Designing a minibinder against a Paenibacillaceae phosphopantetheine-binding protein

The target was a phosphopantetheine-binding protein from Paenibacillaceae: MTIHDKISEIVAMVFRIDPENVKKMSGDELLSTIGMDSINCMEIVVNIEEEFSVTFNDEELLLDNLNTLNKLAQIVEQKTSEHTMS

The starting binder was: PDEEVIRRIEELAREIESLDAETAREKAYRFFRELEERYGFEELFRRNREIVAAQRRVFRIILRLRRQ

Predicted starting complex, target first:
């Protein structure tokens, strides 16, 4: 399962909608269209952190940085490769 | 005010540890929605890292409850 697929499933679980409906969304579509706000955004972040064993930093925890599937996936991709930058 | 908000979130965290995951989640969402209505929740989160950290701890507890 890809990073995008796992993120889509987390998003679907948090919003309590069919994962196939999230997977059909454009990765650049604003998640506010399915009801994202600062509250459920944090639940999404925590689930992503646990799923991928990463930690979002304070700068990343701004709604404008987290409001599309592509933005979420990009952060996860960067963090899962971060040990190559030490 | 920010210290009072943090205290209330930390109290929530302690209260939900003994609940099932779904009940804990419902209680947490109700609590945070009330904070949003009362204090302009989004503005508070943008300016206070401790409030963000407290909310994050609540959702970590809920996730752990779900995994048990």
């Amino acid at each position: 399962m890809t990073i995008h697929d796992k993120i889509s499933e987390i998003v679907a679980m948090v919003f309590r909608i069919d994962p196939e409906n999230v997977k059909k969304m454009s990765g650049d579509e604003l998640l506010s269209t399915i009801g994202m706000d600062s509250i459920n955004c944090m639940e999404i972040v925590v689930n992503i952190e646990e799923e991928f064993s990463v930690t979002f930093n304070d700068e990343e925890l701004l709604l404008d940085n987290l409001n599309t599937l592509n933005k979420l996936a990009q952060i996860v991709e960067q963090k899962t490769s971060e040990h190559t930058m030490s | 005010p920010d210290e009072e908000v943090i205290r209330r979130i930390e109290e929530l965290a302690r209260e939900i540890e003994s609940l099932d995951a779904e009940t804990a989640r419902e209680k947490a969402y109700r609590f945070f929605r009330e904070l949003e209505e009362r204090y302009g929740f989004e503005e508070l989160f943008r300016r206070n890292r401790e409030i963000v950290a407290a909310q994050r701890r609540v959702f970590r507890i809920i996730l752990r409850l779900r995994r048990q």

All structures and effects on binding described here were computed, so they are plausible estimates rather than measurements.

The first variant changed binder arginine 25 to glutamine, glutamate 42 to leucine, phenylalanine 59 to proline and leucine 63 to arginine. It was a poorer predicted binder than the start, which remained the working design. Gln25 gave up a salt bridge to target Glu43, and Pro59 no longer reached target Met42. Proline may also have strained its helix.

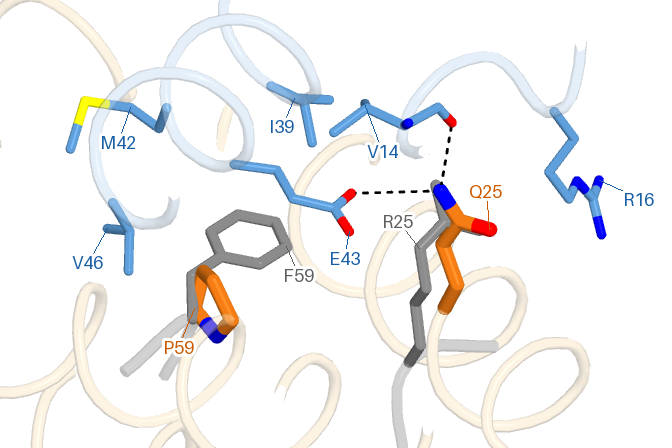
Arginine 25 to glutamine and phenylalanine 59 to proline are shown near target Val14, Met42 and Glu43, with old side chains gray, new ones orange and target residues blue. Throughout, dashed lines are the polar contacts of just the one model drawn; the description keeps to bonds found in a majority of the models.

Changing aspartate 2 to glutamate, glutamate 34 to proline, arginine 38 to glutamate and leucine 63 to valine left predicted binding about the same, and the variant was set aside. The first three positions made no lasting target contact, and binder Val63 rested against target Asn47 and Glu50 as leucine had.

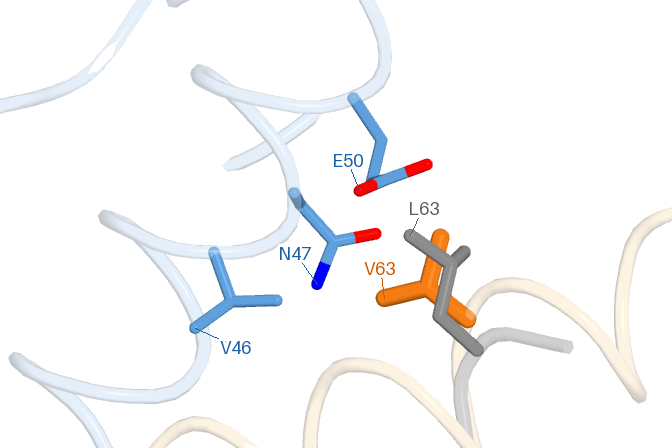
Leucine 63 to valine is shown beside target Asn47 and Glu50.

Tyrosine 29 to valine, with phenylalanine 32 to tyrosine, was predicted to destabilize the complex greatly. Tyr29, on the binder's second helix, had covered target Ile39, Asn40 and Glu43 and hydrogen-bonded to the last. Valine only grazed Ile39, while Tyr32 kept its contact there, so position 29 was the likelier cause.

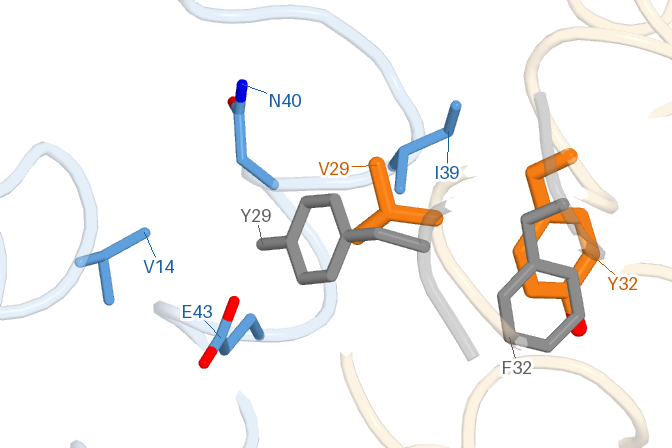
Tyrosine 29 to valine and phenylalanine 32 to tyrosine appear with target Ile39, Asn40 and Glu43.

Phenylalanine 32 to leucine, phenylalanine 41 to leucine, arginine 46 to aspartate and glutamine 55 to methionine together gave a better predicted binder. Both leucines still lay against target Ile39. Met55 reached that residue as well as target Met42, a sensible match of nonpolar side chains. Unlike the arginine, Asp46 on the third helix touched target Leu62 and hydrogen-bonded to the backbone of target Leu63. No substitution could be credited alone, and all four entered the working design.

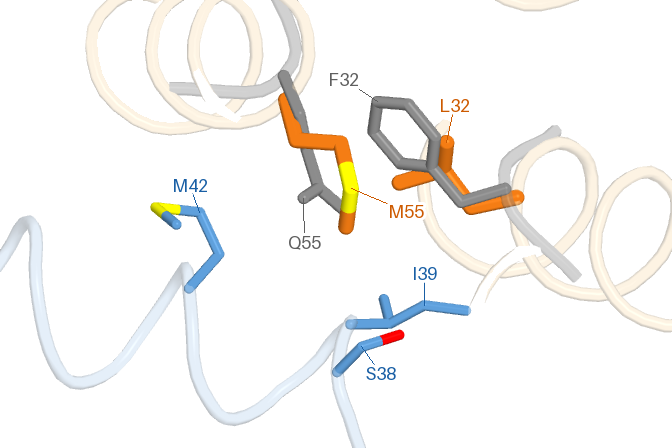
Glutamine 55 to methionine and phenylalanine 32 to leucine appear with target Ile39 and Met42.

The next variant combined glutamate 22 to tyrosine, phenylalanine 45 to valine, arginine 49 to glycine and phenylalanine 59 to tryptophan, and was a poorer predicted binder. Positions 22 and 49 lost salt bridges to target Arg16 and Asp58, respectively, and the smaller Val45 fell short of target Met42 and Leu63. Trp59 kept most of the old ring's contacts, suggesting that the cost lay elsewhere.

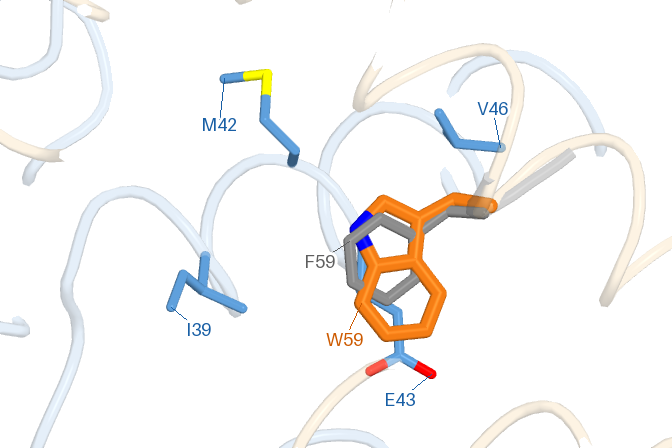
Phenylalanine 59 to tryptophan is shown against target Met42, Glu43 and Val46.

Glutamate 22 to tyrosine, arginine 33 to lysine, arginine 56 to aspartate and arginine 60 to isoleucine made a far poorer predicted binder. It could not be placed reliably on the target, so its contacts were unknown. Arg56 and Arg60, on the binder's fourth helix, had both paired with target Glu49, which an aspartate would plausibly repel.

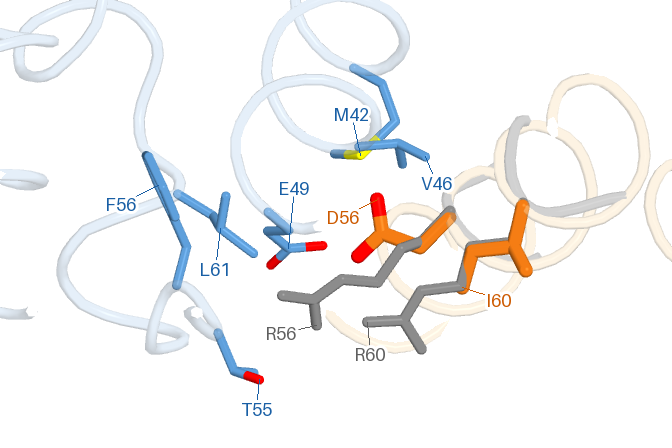
Arginine 56 to aspartate and arginine 60 to isoleucine are overlaid on the working design's pose near target Val46 and Glu49.

With arginine 33 to glycine and arginine 66 to methionine, predicted stability was essentially unchanged, and neither was kept. Salt bridges to target Asp37 and Glu43 disappeared. Either they contributed little, or new packing of binder Leu63 against target Val46 and Asn47 compensated.

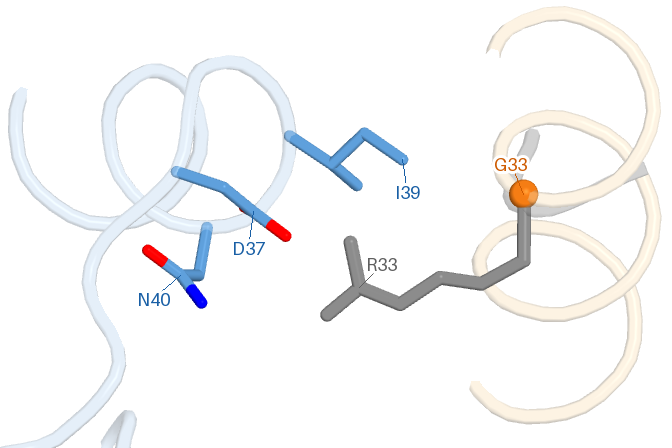
Arginine 33 to glycine appears beside target Asp37 and Ile39.

Arginine 38 to glutamate plus aspartate 46 to glutamate was predicted to destabilize the complex. Position 38 still had no stable contact, and Glu46 kept the aspartate's interactions. Binder Glu42 and Val52 lost packing on the target's leucine-rich loop, but other contacts formed, leaving no clear explanation.

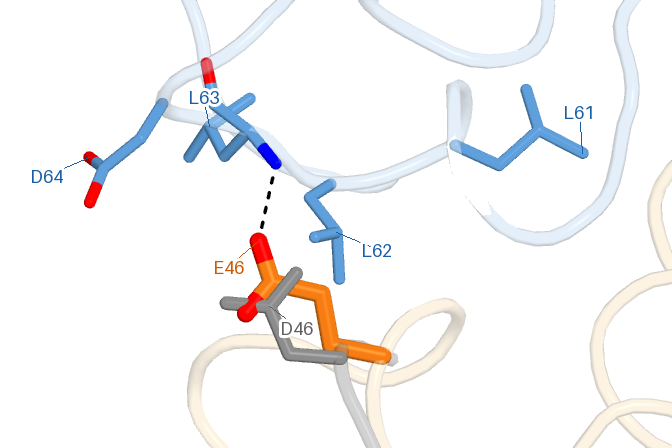
Aspartate 46 to glutamate is shown along target Leu61, Leu62 and Leu63.

A variant carrying leucine 32 to isoleucine, leucine 41 to alanine, glutamate 42 to leucine and arginine 56 to histidine was a poorer predicted binder. Ile32 still touched target Ile39, but Ala41 did not, and Leu42 could not hydrogen-bond to the backbone of target Ser38. His56, probably uncharged, offered target Glu49 a hydrogen bond in place of a salt bridge, and binder Arg60 lost its bridge too.

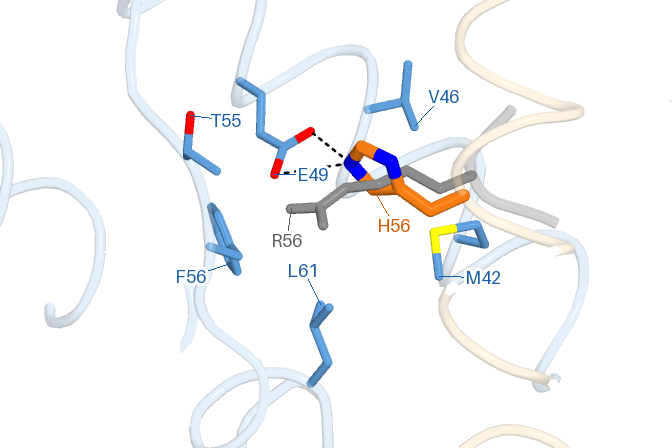
Arginine 56 to histidine appears among target Met42, Val46 and Glu49.

Phenylalanine 59 to tryptophan and arginine 67 to tyrosine were predicted neither to stabilize nor to destabilize the complex appreciably, so the working design stood. Trp59 traded packing on target Ile39 for a hydrogen bond to its backbone, while Tyr67 leaned on target Glu50 without the former salt bridge. Position 59 apparently had room for a larger ring.

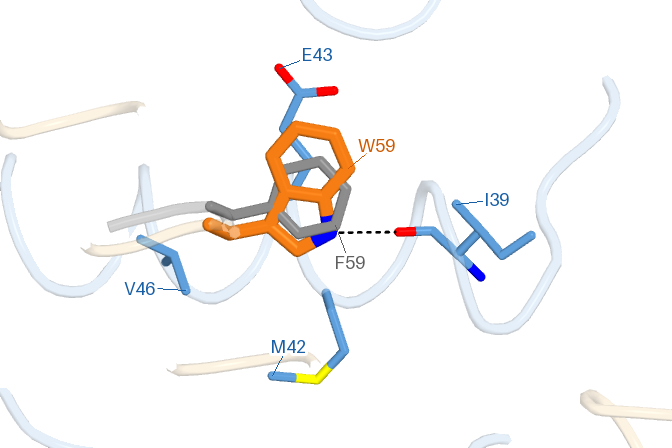
Phenylalanine 59 to tryptophan is drawn with target Ile39, Met42, Glu43 and Val46.

Changing tyrosine 29 to arginine and arginine 56 to lysine produced a poorer predicted binder. Arg29 only skimmed the patch that tyrosine had covered. Lys56 preserved the salt bridge to target Glu49 but lost the hydrogen bond to the backbone of target Phe56, so charge alone may not replace arginine's branched, hydrogen-donating tip.

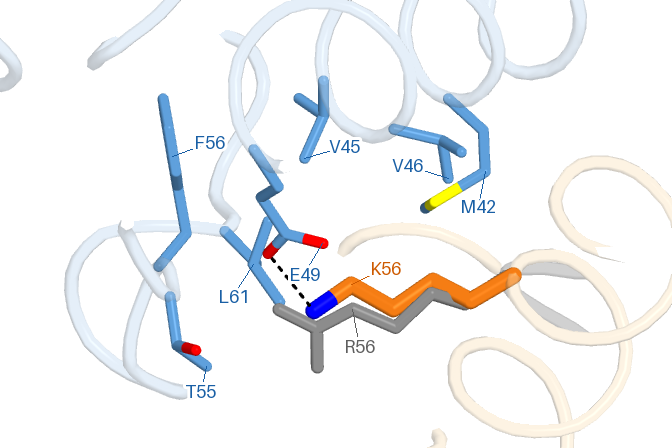
Arginine 56 to lysine is shown near target Glu49 and Phe56.

Phenylalanine 59 to isoleucine, paired with arginine 66 to aspartate, was predicted to destabilize the complex severely. Ile59 no longer reached target Ile39, and Asp66 lost the bridge to target Glu43. Binder Glu22 and Arg25 also let go of target Arg16 and Val14. Since methionine had been tolerated at position 66, the missing ring or the added negative charge seemed likelier causes than that position's lost bridge.

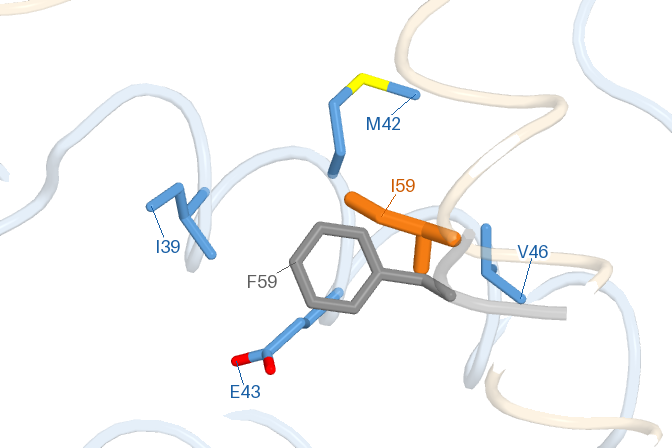
Phenylalanine 59 to isoleucine appears against target Ile39, Met42 and Val46.

Tyrosine 29 to glutamate with arginine 33 to glutamine yielded a much poorer predicted binder. Glu29 lost nearly all the tyrosine's contacts, and Gln33 touched target Ile39 without pairing with target Asp37. A more negative helix probably suited this acidic surface badly.

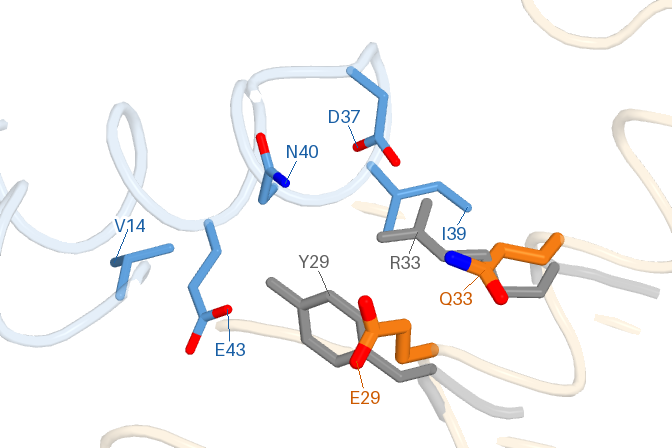
Tyrosine 29 to glutamate and arginine 33 to glutamine are shown with target Asp37, Ile39 and Glu43.

Next came tyrosine 29 to arginine, glutamate 42 to glutamine, phenylalanine 45 to tryptophan and arginine 56 to tryptophan, a set predicted to destabilize the complex strongly. Trp45 spread across target Leu61, Leu62 and Leu63. However, binder positions 29, 42, 46 and 56 all lost hydrogen bonds, and Trp56 could not bridge to target Glu49. The added packing apparently did not repay those losses.

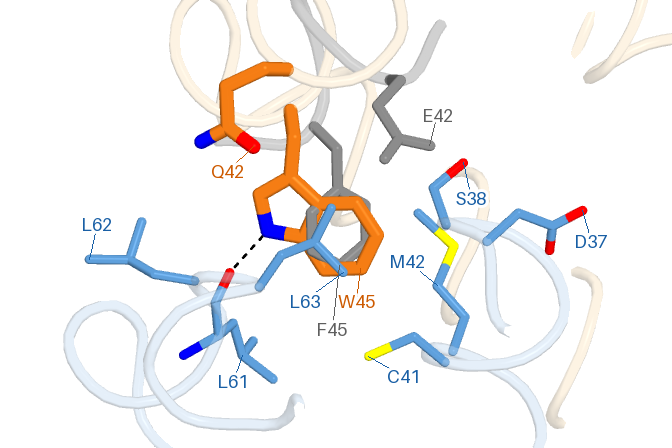
Phenylalanine 45 to tryptophan and glutamate 42 to glutamine appear near target Ser38, Leu61 and Leu63.

Glutamate 36 to lysine and glutamate 42 to aspartate were predicted to stabilize the complex, and both joined the working design. Where glutamate had made no lasting contact, Lys36 formed a salt bridge with target Asp37, taking over from binder Arg33. The shorter Asp42 kept the backbone hydrogen bond to target Ser38 and added one to its side chain. It also sat close to the like charge of target Asp37, which the lysine may have offset.

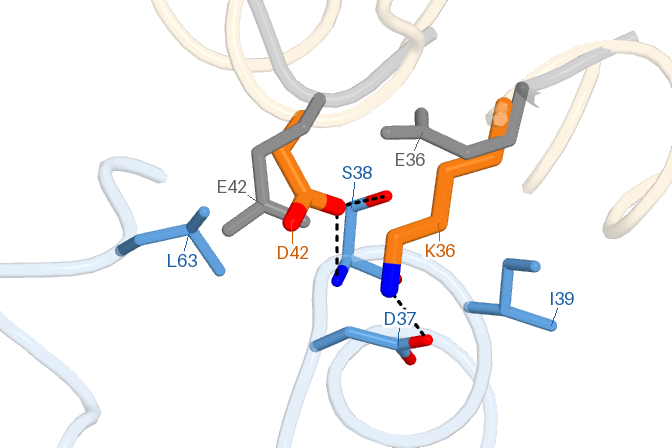
Glutamate 42 to aspartate and glutamate 36 to lysine are drawn beside target Asp37 and Ser38.

Combining glutamate 22 to lysine, aspartate 46 to glycine, phenylalanine 59 to tyrosine and arginine 67 to phenylalanine gave a poorer predicted binder. Salt bridges to target Arg16 and Glu50 vanished, as did the hydrogen bond from position 46 to target Leu63. Tyr59 packed much as phenylalanine had, although binder Tyr29 lost its hydrogen bond to target Glu43.

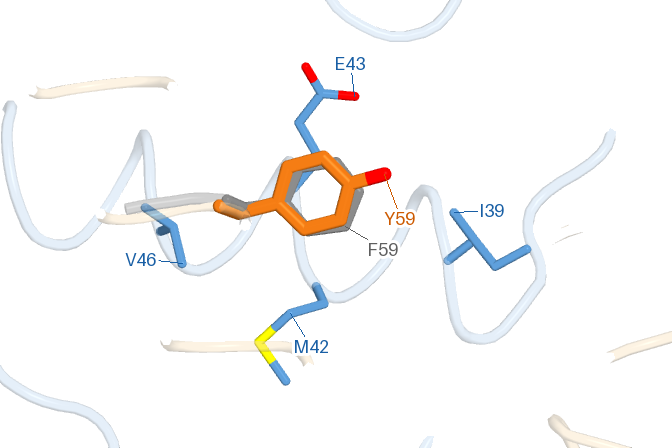
Phenylalanine 59 to tyrosine is shown among target Ile39, Met42, Glu43 and Val46.

With phenylalanine 45 to isoleucine and arginine 67 to tyrosine, the design became a far poorer predicted binder. Phe45 had spanned target Ser38, Met42, Leu62 and Leu63, whereas isoleucine merely brushed Ser38. Tyr67 lost contact with target Glu50, but that substitution had been tolerated earlier, pointing to position 45.

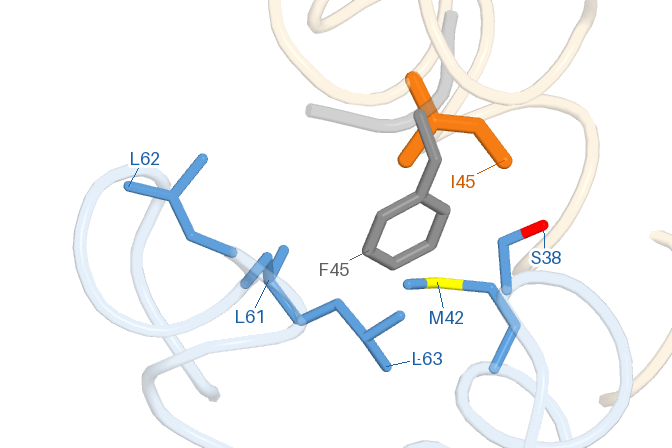
Phenylalanine 45 to isoleucine appears with target Ser38, Met42, Leu62 and Leu63.

The best design overall carried Leu32, Lys36, Leu41, Asp42, Asp46 and Met55. It was a far better predicted binder than the start, with a confidently modelled interface.

Its sequence was: PDEEVIRRIEELAREIESLDAETAREKAYRFLRELKERYGLDELFDRNREIVAAMRRVFRIILRLRRQ

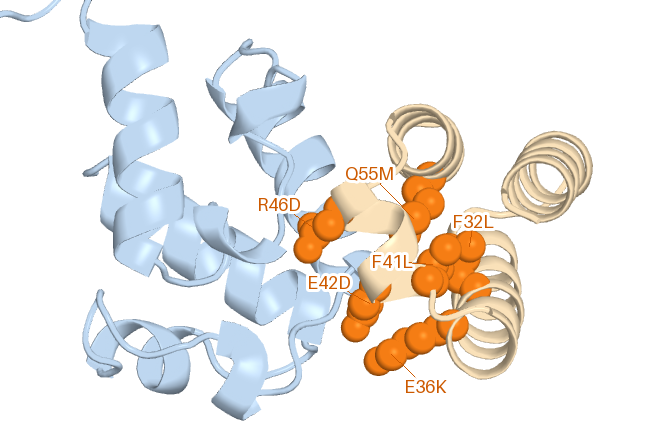
The final complex is shown with the target pale blue, the binder pale orange and the substituted side chains as orange spheres.

The predictions favored a binder that covered target Ile39, Met42, Val46 and the leucine-rich loop, using aromatic rings at binder positions 29, 45 and 59, supported by Leu32, Leu41 and Met55. Around that core, they favored short acidic side chains at 42 and 46 to accept backbone hydrogen bonds, Lys36 facing target Asp37, Glu22 facing target Arg16, and Arg56 and Arg60 facing target Glu49. They disfavored variants that replaced Tyr29, Phe45 or Arg56, removed the aromatic ring at 59, or put acids at 29, 56 or 66, opposite the target's acidic helix. Because substitutions always came in groups, each of these preferences remained an inference.